Biochemist: The target is a bacterial protein with an antitoxin Xre/MbcA/ParS-like toxin-binding domain: MVSTAKKIDLFANIPQSDFLGFSKNGEIRSKKVIEFLELNKNDVSVATGVPVSSIRYDKDRISKELKERIQEIANICQLVAQFFKGDAHKTAQWFWLPNPACGEISPRDLIRFGRYKKLLKMVHRSLQGELP

The starting antibody Fv, numbered sequentially along each chain, is: VH: EVQLQQSGAELVKPGASVKLSCTASGFTSTYQAMHWVKQRPEQGLEWIGRIILVNGETKYDPKFQGKATITADTSSNSAYLQLSSLTSEDTAVYYCSRSRSSSGLEYWGQGTLVTVSA VL: DIQMTQSPSSLSASLGGKVTITCKASQDIDELLAWYQHKPGKGPRLLIHYADRLEPGIPSRFSGSGSGRDYSFSISNLEPEDIATYYCLQLQGPRTFGGGTKLEIK

Structure prediction before any mutation:
């Protein structure tokens, strides 16, 4: 059987609901994502690759690239929240605590270190079984 | 700003136990860990272990299993290091360290000297 | 247990010069490595995290690099305040420090 050229998009899985309240009227509330993970501007710069001086969260000034990167991070948070059936406290705790699949660091640290795509792969694998 | 205040110097006899304390100010999250680090005179740093404040989970370097016990009191923002069956090898400065937002060692106490002498 | 081999154990350099310190991990640590400065009577100071990311407030004359098992730390334009012992620390597993490098400036 010949495999198609279609590649798996790391962000093709869309959460079933806005469990964490990250959207309003179909628009991402970028600051809410940052607040949920308690990221400072340096963390956001590293996580997204956007220079610190270019980081603005308000609707009128946020760059397209920053908004898209934050949306990708938000999707990870919502997938984990979906696993915990919308429990925001369990979701937050999961992001903060050291996880053996991440080394002796937390999933939040993977985001802060610019490795959220690795984290997404871990989350996808866990959604087919157990979340670590 | 985070500040870590450690208990005062200790002079103890071989075979005894000692309990050191470290109190944090400026923290707002219990998800963070408190770490303990040992430095013997003219030697390097050795990580002893850490405790996660929210759930009390500990992890130790194998060299300190049975020697060190780390505990915490989240209501007072404090962590403790108990050292048992003291020998001259335990003479060292002991540091506590904490990360505000990650498992890194970003904030450090001033150190506590423990001297084990007959 | 992940072991960190730090080299050299000591070094001496001139003001304004450049020094480089290395750490080799016993296994791949995926850039989960930090560099610390330690002066007597004080707690260590975090300089660099995640192999190459300067902490806020740390001068750009400090730098780090590396991947896999092999990591480097450099100080350029050496100043008298740089007299200290420097350590790497891996975060991939239960923390282990390198053996330290004592820097003197002649």
């Amino acid at each position: 059987m010949v495999s198609t050229a279609k590649k798996i998009d790391l962000f093709a899985n869309i959460p079933q609901s806005d469990f964490l309240g990250f959207s309003k009227n179909g628009e991402i509330r970028s600051k809410k994502v940052i607040e949920f993970l308690e990221l400072n501007k340096n963390d956001v710069s590293v996580a997204t690759g956007v220079p610190v001086s270019s980081i603005r969260y308000d609707k009128d000034r946020i760059s397209k690239e920053l908004k898209e990167r934050i949306q990708e991070i938000a999707n990870i948070c919502q997938l984990v929240a979906q696993f915990f059936k919308g429990d925001a406290h369990k979701t937050a705790q999961w992001f903060w605590l050291p996880n053996p699949a991440c080394g002796e660091i937390s999933p939040r640290d993977l985001i802060r270190f610019g490795r959220y795509k690795k984290l997404l792969k871990m989350v996808h694998r866990s959604l087919q079984g157990e979340l670590p | 700003e985070v500040q870590l205040q450690q208990s005062g110097a200790e002079l103890v006899k071989p075979g005894a136990s000692v309990k050191l304390s470290c109190t944090a100010s400026g923290f707002t999250s219990t998800y963070q860990a408190m770490h303990w680090v040992k430095q013997r005179p003219e030697q390097g740093l050795e990580w002893i272990g850490r405790i996660i404040l929210v759930n009390g989970e500990t992890k130790y370097d194998p060299k300190f299993q049975g020697k060190a016990t780390i505990t915490a009191d989240t209501s007072s923002n404090s962590a403790y290091l108990q050292l048992s069956s003291l020998t001259s090898e335990d003479t060292a400065v002991y540091y506590c360290s904490r990360s505000r937002s990650s498992s890194g060692l970003e904030y450090w106490g001033q150190g506590t000297l423990v001297t084990v002498s007959a | 247990d992940i072991q960190m081999t730090q080299s050299p154990s000591s070094l001496s350099a001139s003001l304004g010069g450049k020094v480089t310190i290395t750490c080799k991990a016993s296994q791949d640590i995926d850039e989960l490595l930090a560099w610390y400065q330690h002066k007597p009577g004080k707690g260590p100071r975090l300089l660099i995290h995640y192999a190459d990311r300067l902490e806020p407030g740390i001068p750009s004359r400090f730098s780090g690099s590396g991947s896999g098992r092999d990591y480097s730390f450099s100080i350029s334009n050496l100043e008298p305040e740089d007299i200290a012992t420097y350590y790497c620390l891996q975060l991939q597993g239960p923390r282990t420090f390198g053996g330290g490098t004592k820097l003197e400036i002649k």

Structural biologist: Every structure and outcome here comes from computation, not from measurement.

Biochemist: Could heavy-chain A33→L give the antibody a tighter hold on the target?

Structural biologist: Yes, a tighter hold is predicted. Alanine at this CDR-H1 position makes no consistent contact, whereas leucine reaches the target's P98, plausibly covering its nonpolar ring. Neighbouring contacts shift too, with heavy-chain S102 settling against the target's I105 and D109. This mutant becomes the parent sequence.

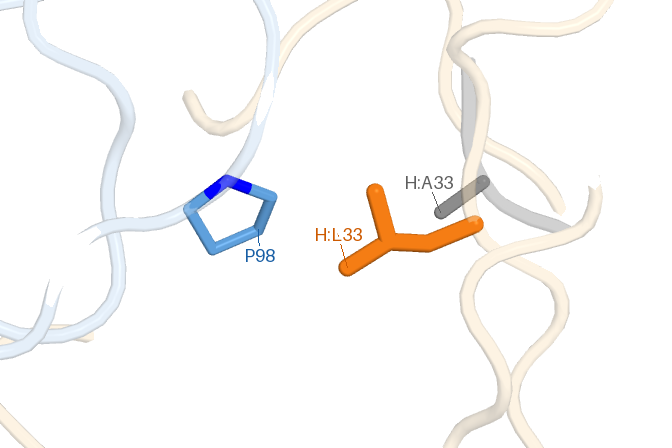
Heavy-chain A33→L beside the target's P98, with the old side chain gray, the new one orange and target residues blue. Throughout, dashed lines are the polar contacts of just the one model drawn; some don't hold up in repeat predictions, and the text doesn't count them.

Biochemist: Should a mutant with heavy-chain S29→H, M34→A and S102→T bind worse than the parent sequence?

Structural biologist: No, it is predicted to bind better. At position 29, serine has no lasting contact, but histidine hydrogen-bonds to the target's E38 and lies against W96. In CDR-H3, threonine keeps serine's contacts with the target's I105 and D109, adding packing against P98 and hydrogen bonds to S106. Neither residue at position 34 engages the target. All three changes carry forward, though their shares of the gain are unclear.

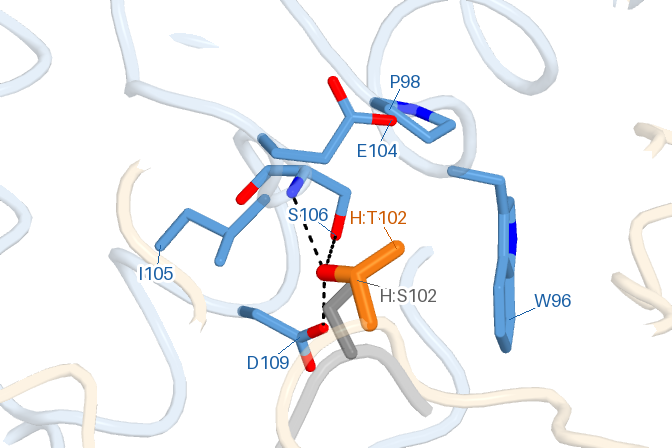
Heavy-chain S102→T with the target's W96, P98, E104, I105, S106 and D109.

Biochemist: Suppose I'm deciding whether to order the mutant combining heavy-chain R100→K and S103→V with light-chain R53→Y. How does it compare with the parent sequence?

Structural biologist: Predicted binding improves. Lysine retains arginine's salt bridge to the target's E38 and adds contact with W96, despite sitting near the positive R108. Valine trades a backbone hydrogen bond to the target's D109 for packing across I105, D109 and F113. In CDR-L2, tyrosine gives up arginine's hydrogen bond to the target's R112 backbone, but keeps V46 and gains F113. Fuller burial of this nonpolar patch may explain the combined gain. This is the new parent sequence.

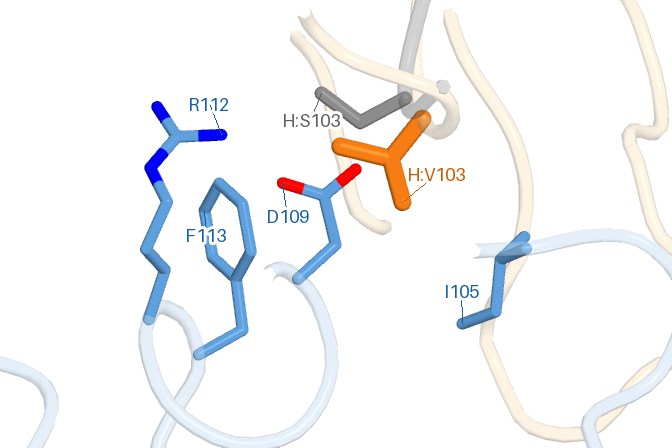
Heavy-chain S103→V with the target's I105, D109, R112 and F113.

Biochemist: Are heavy-chain H29→S and V103→S, together with light-chain E31→N, an upgrade?

Structural biologist: No, a large predicted downgrade. Serine 29 loses the target's E38 and W96, serine 103 leaves the nonpolar patch and only grazes the target's R112, and neutral asparagine forfeits the salt bridge to R115. Heavy-chain Y31 also comes away from the target's Q93, W96 and L97. With so much lost at once, no single change can be blamed. The parent sequence stays.

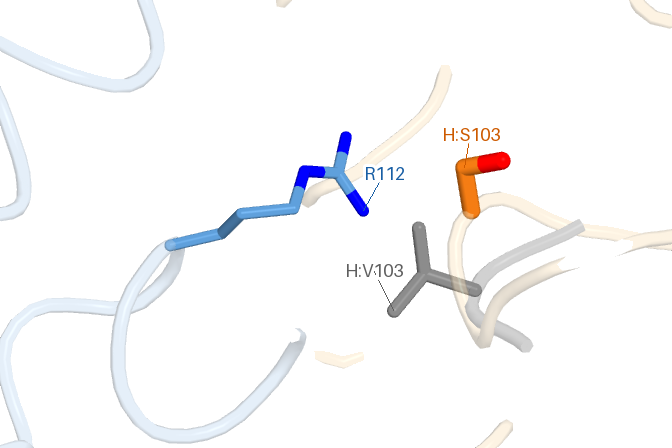
Heavy-chain V103→S near the target's R112, with the old antibody laid onto the new pose.

Biochemist: How do heavy-chain H29→Y and I52→M plus light-chain L32→E affect affinity?

Structural biologist: Predicted affinity decreases sharply, so none is kept. Tyrosine fails to reproduce histidine's contacts with the target's E38 and W96. Methionine, in CDR-H2, keeps the target's P98 and adds L97. Glutamate still touches the target's I105, but puts a charge where leucine offers a hydrocarbon partner, which may be costly. CDR-L3 also loses hydrogen bonds to the target's backbone at G103 and E104.

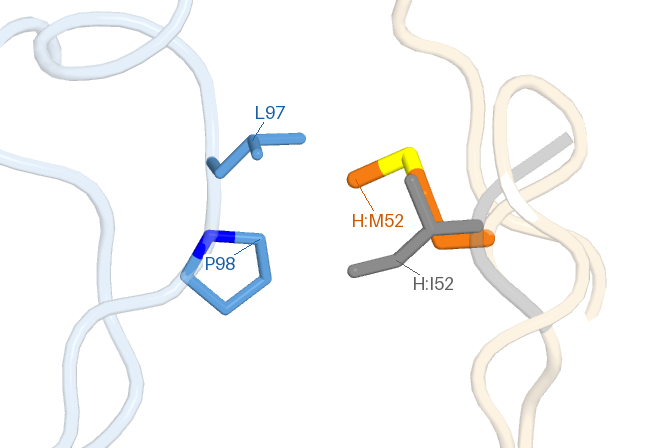
Heavy-chain I52→M with the target's L97 and P98.

Biochemist: Could heavy-chain S101→E with light-chain H49→I and L91→A tighten the hold?

Structural biologist: No, the modelled hold stays similar. Where serine merely brushes the target's D109 and R112, glutamate packs against both and forms a salt bridge with R108. Isoleucine takes over histidine's contact with the target's F113, and alanine 91 gains a backbone hydrogen bond to E104. However, heavy-chain L33 loses the target's P98, and light-chain G93 loses its bond to G103. Gains and losses may cancel, and the parent sequence stands.

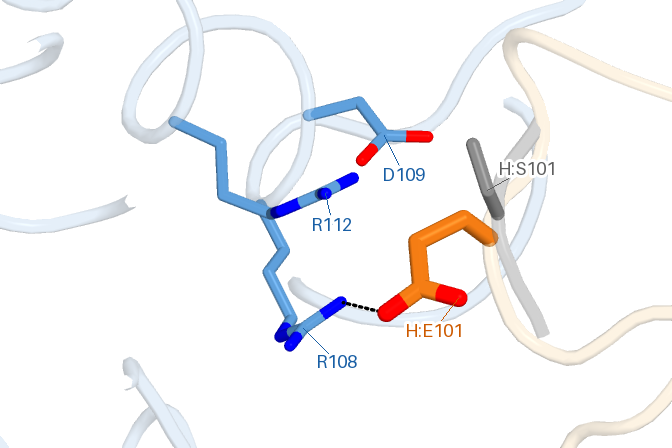
Heavy-chain S101→E with the target's R108, D109 and R112.

Biochemist: Should heavy-chain T102→N with light-chain L91→S and Q92→L bind worse than the parent sequence?

Structural biologist: Yes, it is expected to bind worse and is set aside. Asparagine still meets the target's P98 and finds the E104 backbone, but gives up threonine's packing on I105 and hydrogen bonds to S106 and D109. Both light-chain positions touch the target only lightly, before and after. That makes position 102 the likeliest cause, although this mutant doesn't isolate it.

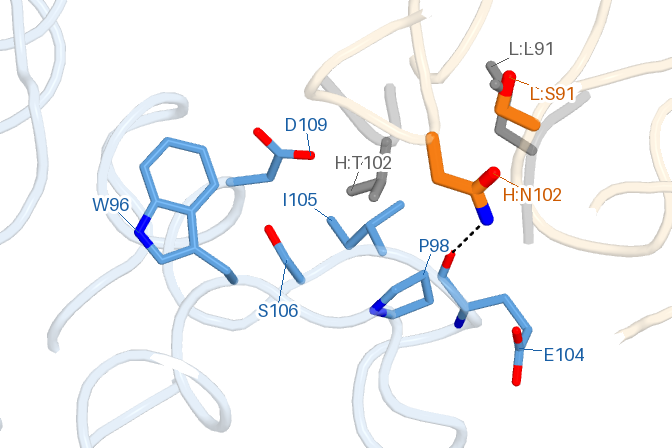
Heavy-chain T102→N and light-chain L91→S with the target's W96, P98, E104, I105, S106 and D109.

Biochemist: If I were considering ordering light-chain G93→P, should I expect stronger or weaker binding?

Structural biologist: Neither; it is predicted to be about the same. Glycine in CDR-L3 makes a backbone hydrogen bond with the target's G103. Proline, which has no backbone NH, instead rests against G103 and E104, while light-chain R95 loses its bond to the target's E104 backbone. Packing seems to compensate for the lost bonds. The parent sequence keeps glycine.

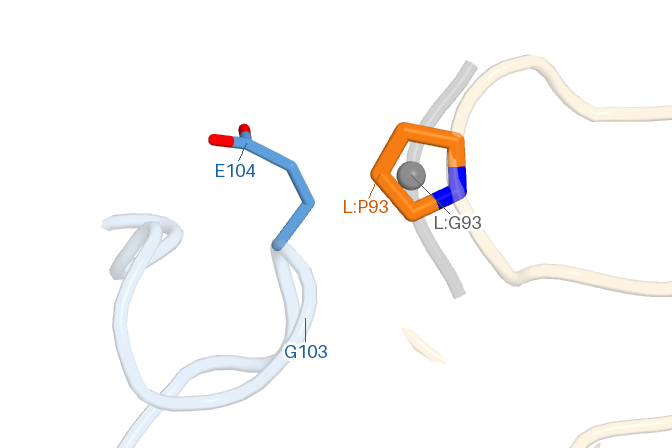
Light-chain G93→P with the target's G103 and E104.

Biochemist: Is heavy-chain T102→S, on its own, an upgrade?

Structural biologist: No, a predicted downgrade. Serine preserves the hydrogen bonds to the target's S106 and D109 and the contact with I105, but no longer packs against P98. Two CDR-L3 hydrogen bonds to the target also disappear. Threonine's extra methyl group probably fills space and steadies the loop. Taken with the asparagine mutant, this suggests the site wants both the hydroxyl and the methyl, so threonine stays.

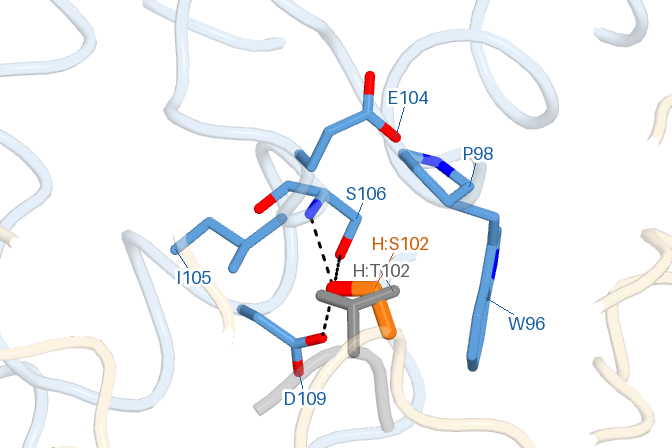
Heavy-chain T102→S with the target's W96, P98, E104, I105, S106 and D109.

Biochemist: What does light-chain H49→R do to affinity?

Structural biologist: It has no discernible effect on computed affinity and isn't adopted. At this framework position, arginine lies against the target's F113 as histidine does, though it brings a positive charge close to R112. Heavy-chain S101 gains hydrogen bonds to the target's D109 and R112, perhaps offsetting that. Histidine, isoleucine and arginine all reach the target's F113, so the position appears tolerant.

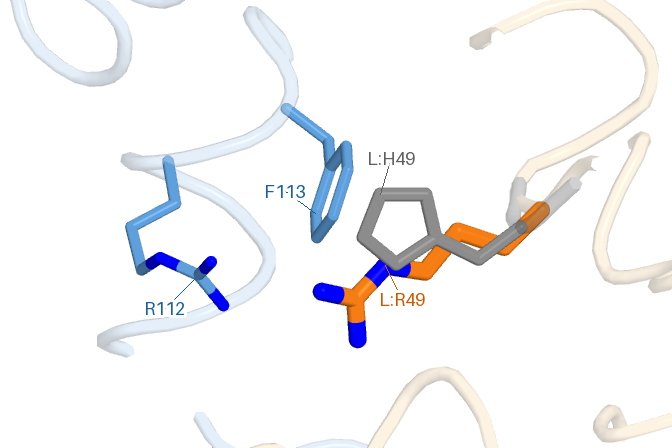
Light-chain H49→R with the target's R112 and F113.

Biochemist: Could heavy-chain K59→R give a tighter hold?

Structural biologist: No, the predicted hold is similar. Both side chains extend from CDR-H2 to lie along the target's E104 and form a salt bridge with it, so either long, positive residue seems to serve. Heavy-chain L33 slips off the target's P98 without an evident penalty, a caution against leaning too hard on that one contact. Lysine remains.

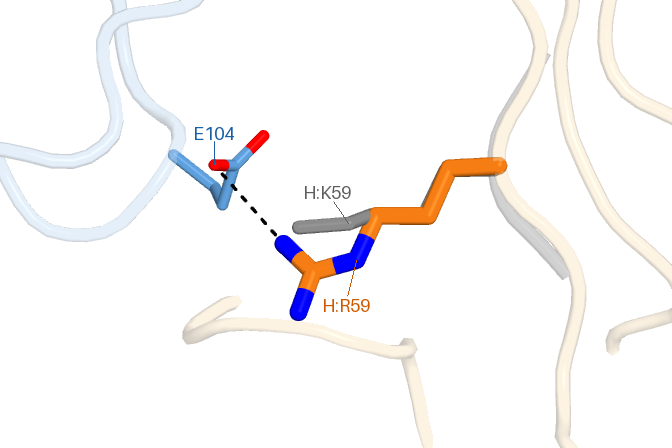
Heavy-chain K59→R with the target's E104.

Biochemist: Should heavy-chain H29→Y and V54→F with light-chain Y50→Q bind worse than the parent sequence?

Structural biologist: Yes, far worse in the predictions, and none carries forward. Tyrosine 29 only skims the target's E38 and misses W96. Phenylalanine reaches the target's Q93, where valine just brushes L97. Glutamine keeps the target's F113 but loses tyrosine's packing and hydrogen bond with R115, and light-chain H49 and Y53 both leave F113. Every mutant that replaces heavy-chain H29 fares much worse, which suggests it matters, but each includes other changes.

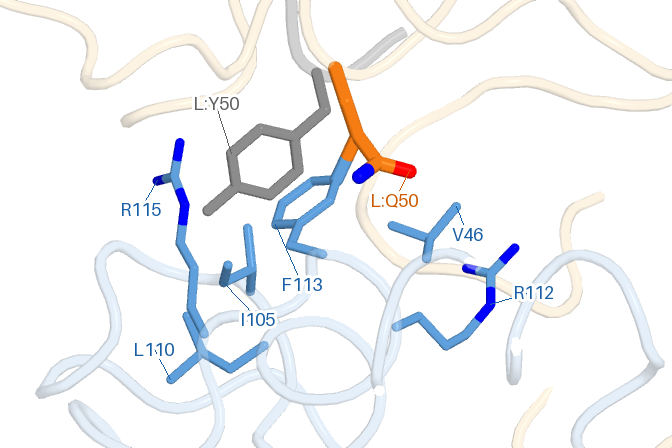
Light-chain Y50→Q with the target's V46, I105, L110, R112, F113 and R115.

Biochemist: Would the light-chain Y53→F mutant bind more or less tightly than the parent sequence?

Structural biologist: Neither; modelled binding is about the same. Phenylalanine covers the target's V46 and F113 just as tyrosine does, implying that the ring makes the useful contact and the hydroxyl is dispensable. The parent sequence is unchanged.

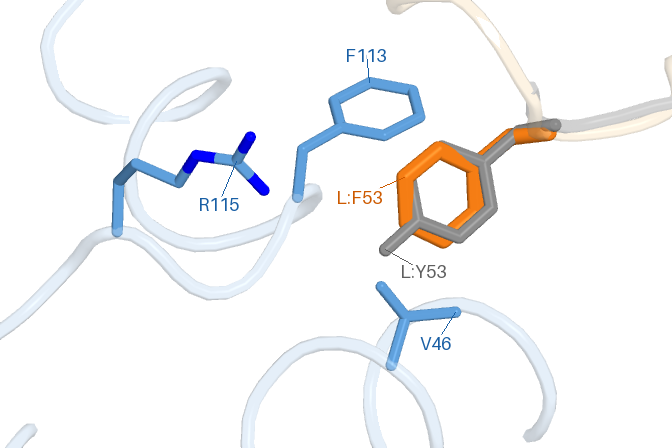
Light-chain Y53→F with the target's V46, F113 and R115.

Biochemist: Is heavy-chain R50→A an upgrade?

Structural biologist: No, the predictions make it a downgrade. Arginine in CDR-H2 forms a salt bridge with the target's E104, while alanine is uncharged and too short to reach. Heavy-chain K59 also stops packing against that glutamate. The target's E104 appears to favor two positive partners, so arginine stays.

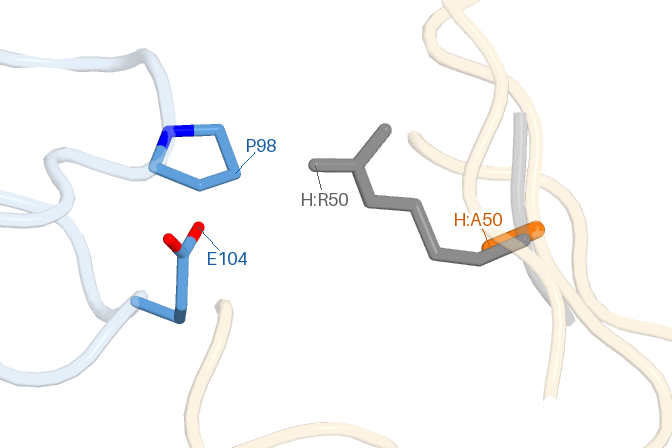
Heavy-chain R50→A with the target's P98 and E104.

Biochemist: Which design comes out best overall?

Structural biologist: The one carrying heavy-chain S29→H, A33→L, M34→A, R100→K, S102→T and S103→V with light-chain R53→Y. It has a confidently modelled interface and is predicted to bind far better than the starting antibody.

Its sequence is: VH: EVQLQQSGAELVKPGASVKLSCTASGFTHTYQLAHWVKQRPEQGLEWIGRIILVNGETKYDPKFQGKATITADTSSNSAYLQLSSLTSEDTAVYYCSRSKSTVGLEYWGQGTLVTVSA VL: DIQMTQSPSSLSASLGGKVTITCKASQDIDELLAWYQHKPGKGPRLLIHYADYLEPGIPSRFSGSGSGRDYSFSISNLEPEDIATYYCLQLQGPRTFGGGTKLEIK

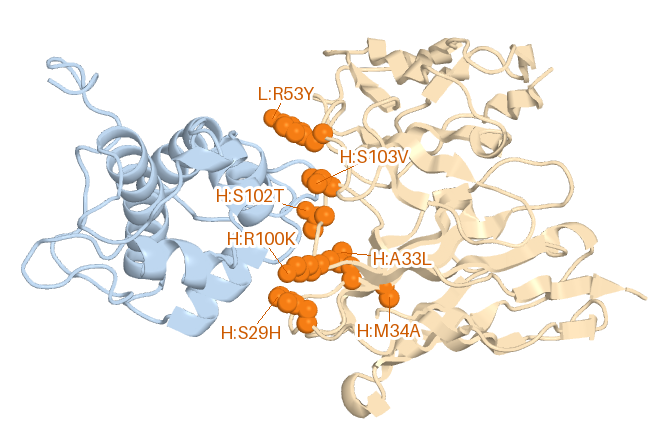
The whole final complex, with the target pale blue, the antibody pale orange and side chains that differ from the start as orange spheres.

Biochemist: So what does this target want from a binder?

Structural biologist: The predictions favor nonpolar cover with well-placed polar partners around it. Single changes give the clearest support to heavy-chain T102, which packs against the target's P98 and I105 while hydrogen-bonding to S106 and D109; heavy-chain L33, beside the target's P98; and heavy-chain R50, paired with the target's E104. Lysine or arginine at heavy-chain 59 suits that same glutamate, and either tyrosine or phenylalanine at light-chain 53 covers the target's V46 and F113.

With less direct evidence, they favor heavy-chain H29 and K100 against the target's E38 and W96, heavy-chain Y31 across the target's Q93, W96 and L97, and heavy-chain V103 and light-chain L32 on the target's I105. Light-chain Y50 and E31 suit the target's R115, and light-chain D30 complements its K118.

They argue against removing the charge at heavy-chain 50 or trimming the threonine at heavy-chain 102. More tentatively, they disfavor replacing heavy-chain H29 or light-chain Y50, and putting polar side chains in place of the hydrophobic ones that cover the target's I105 and F113.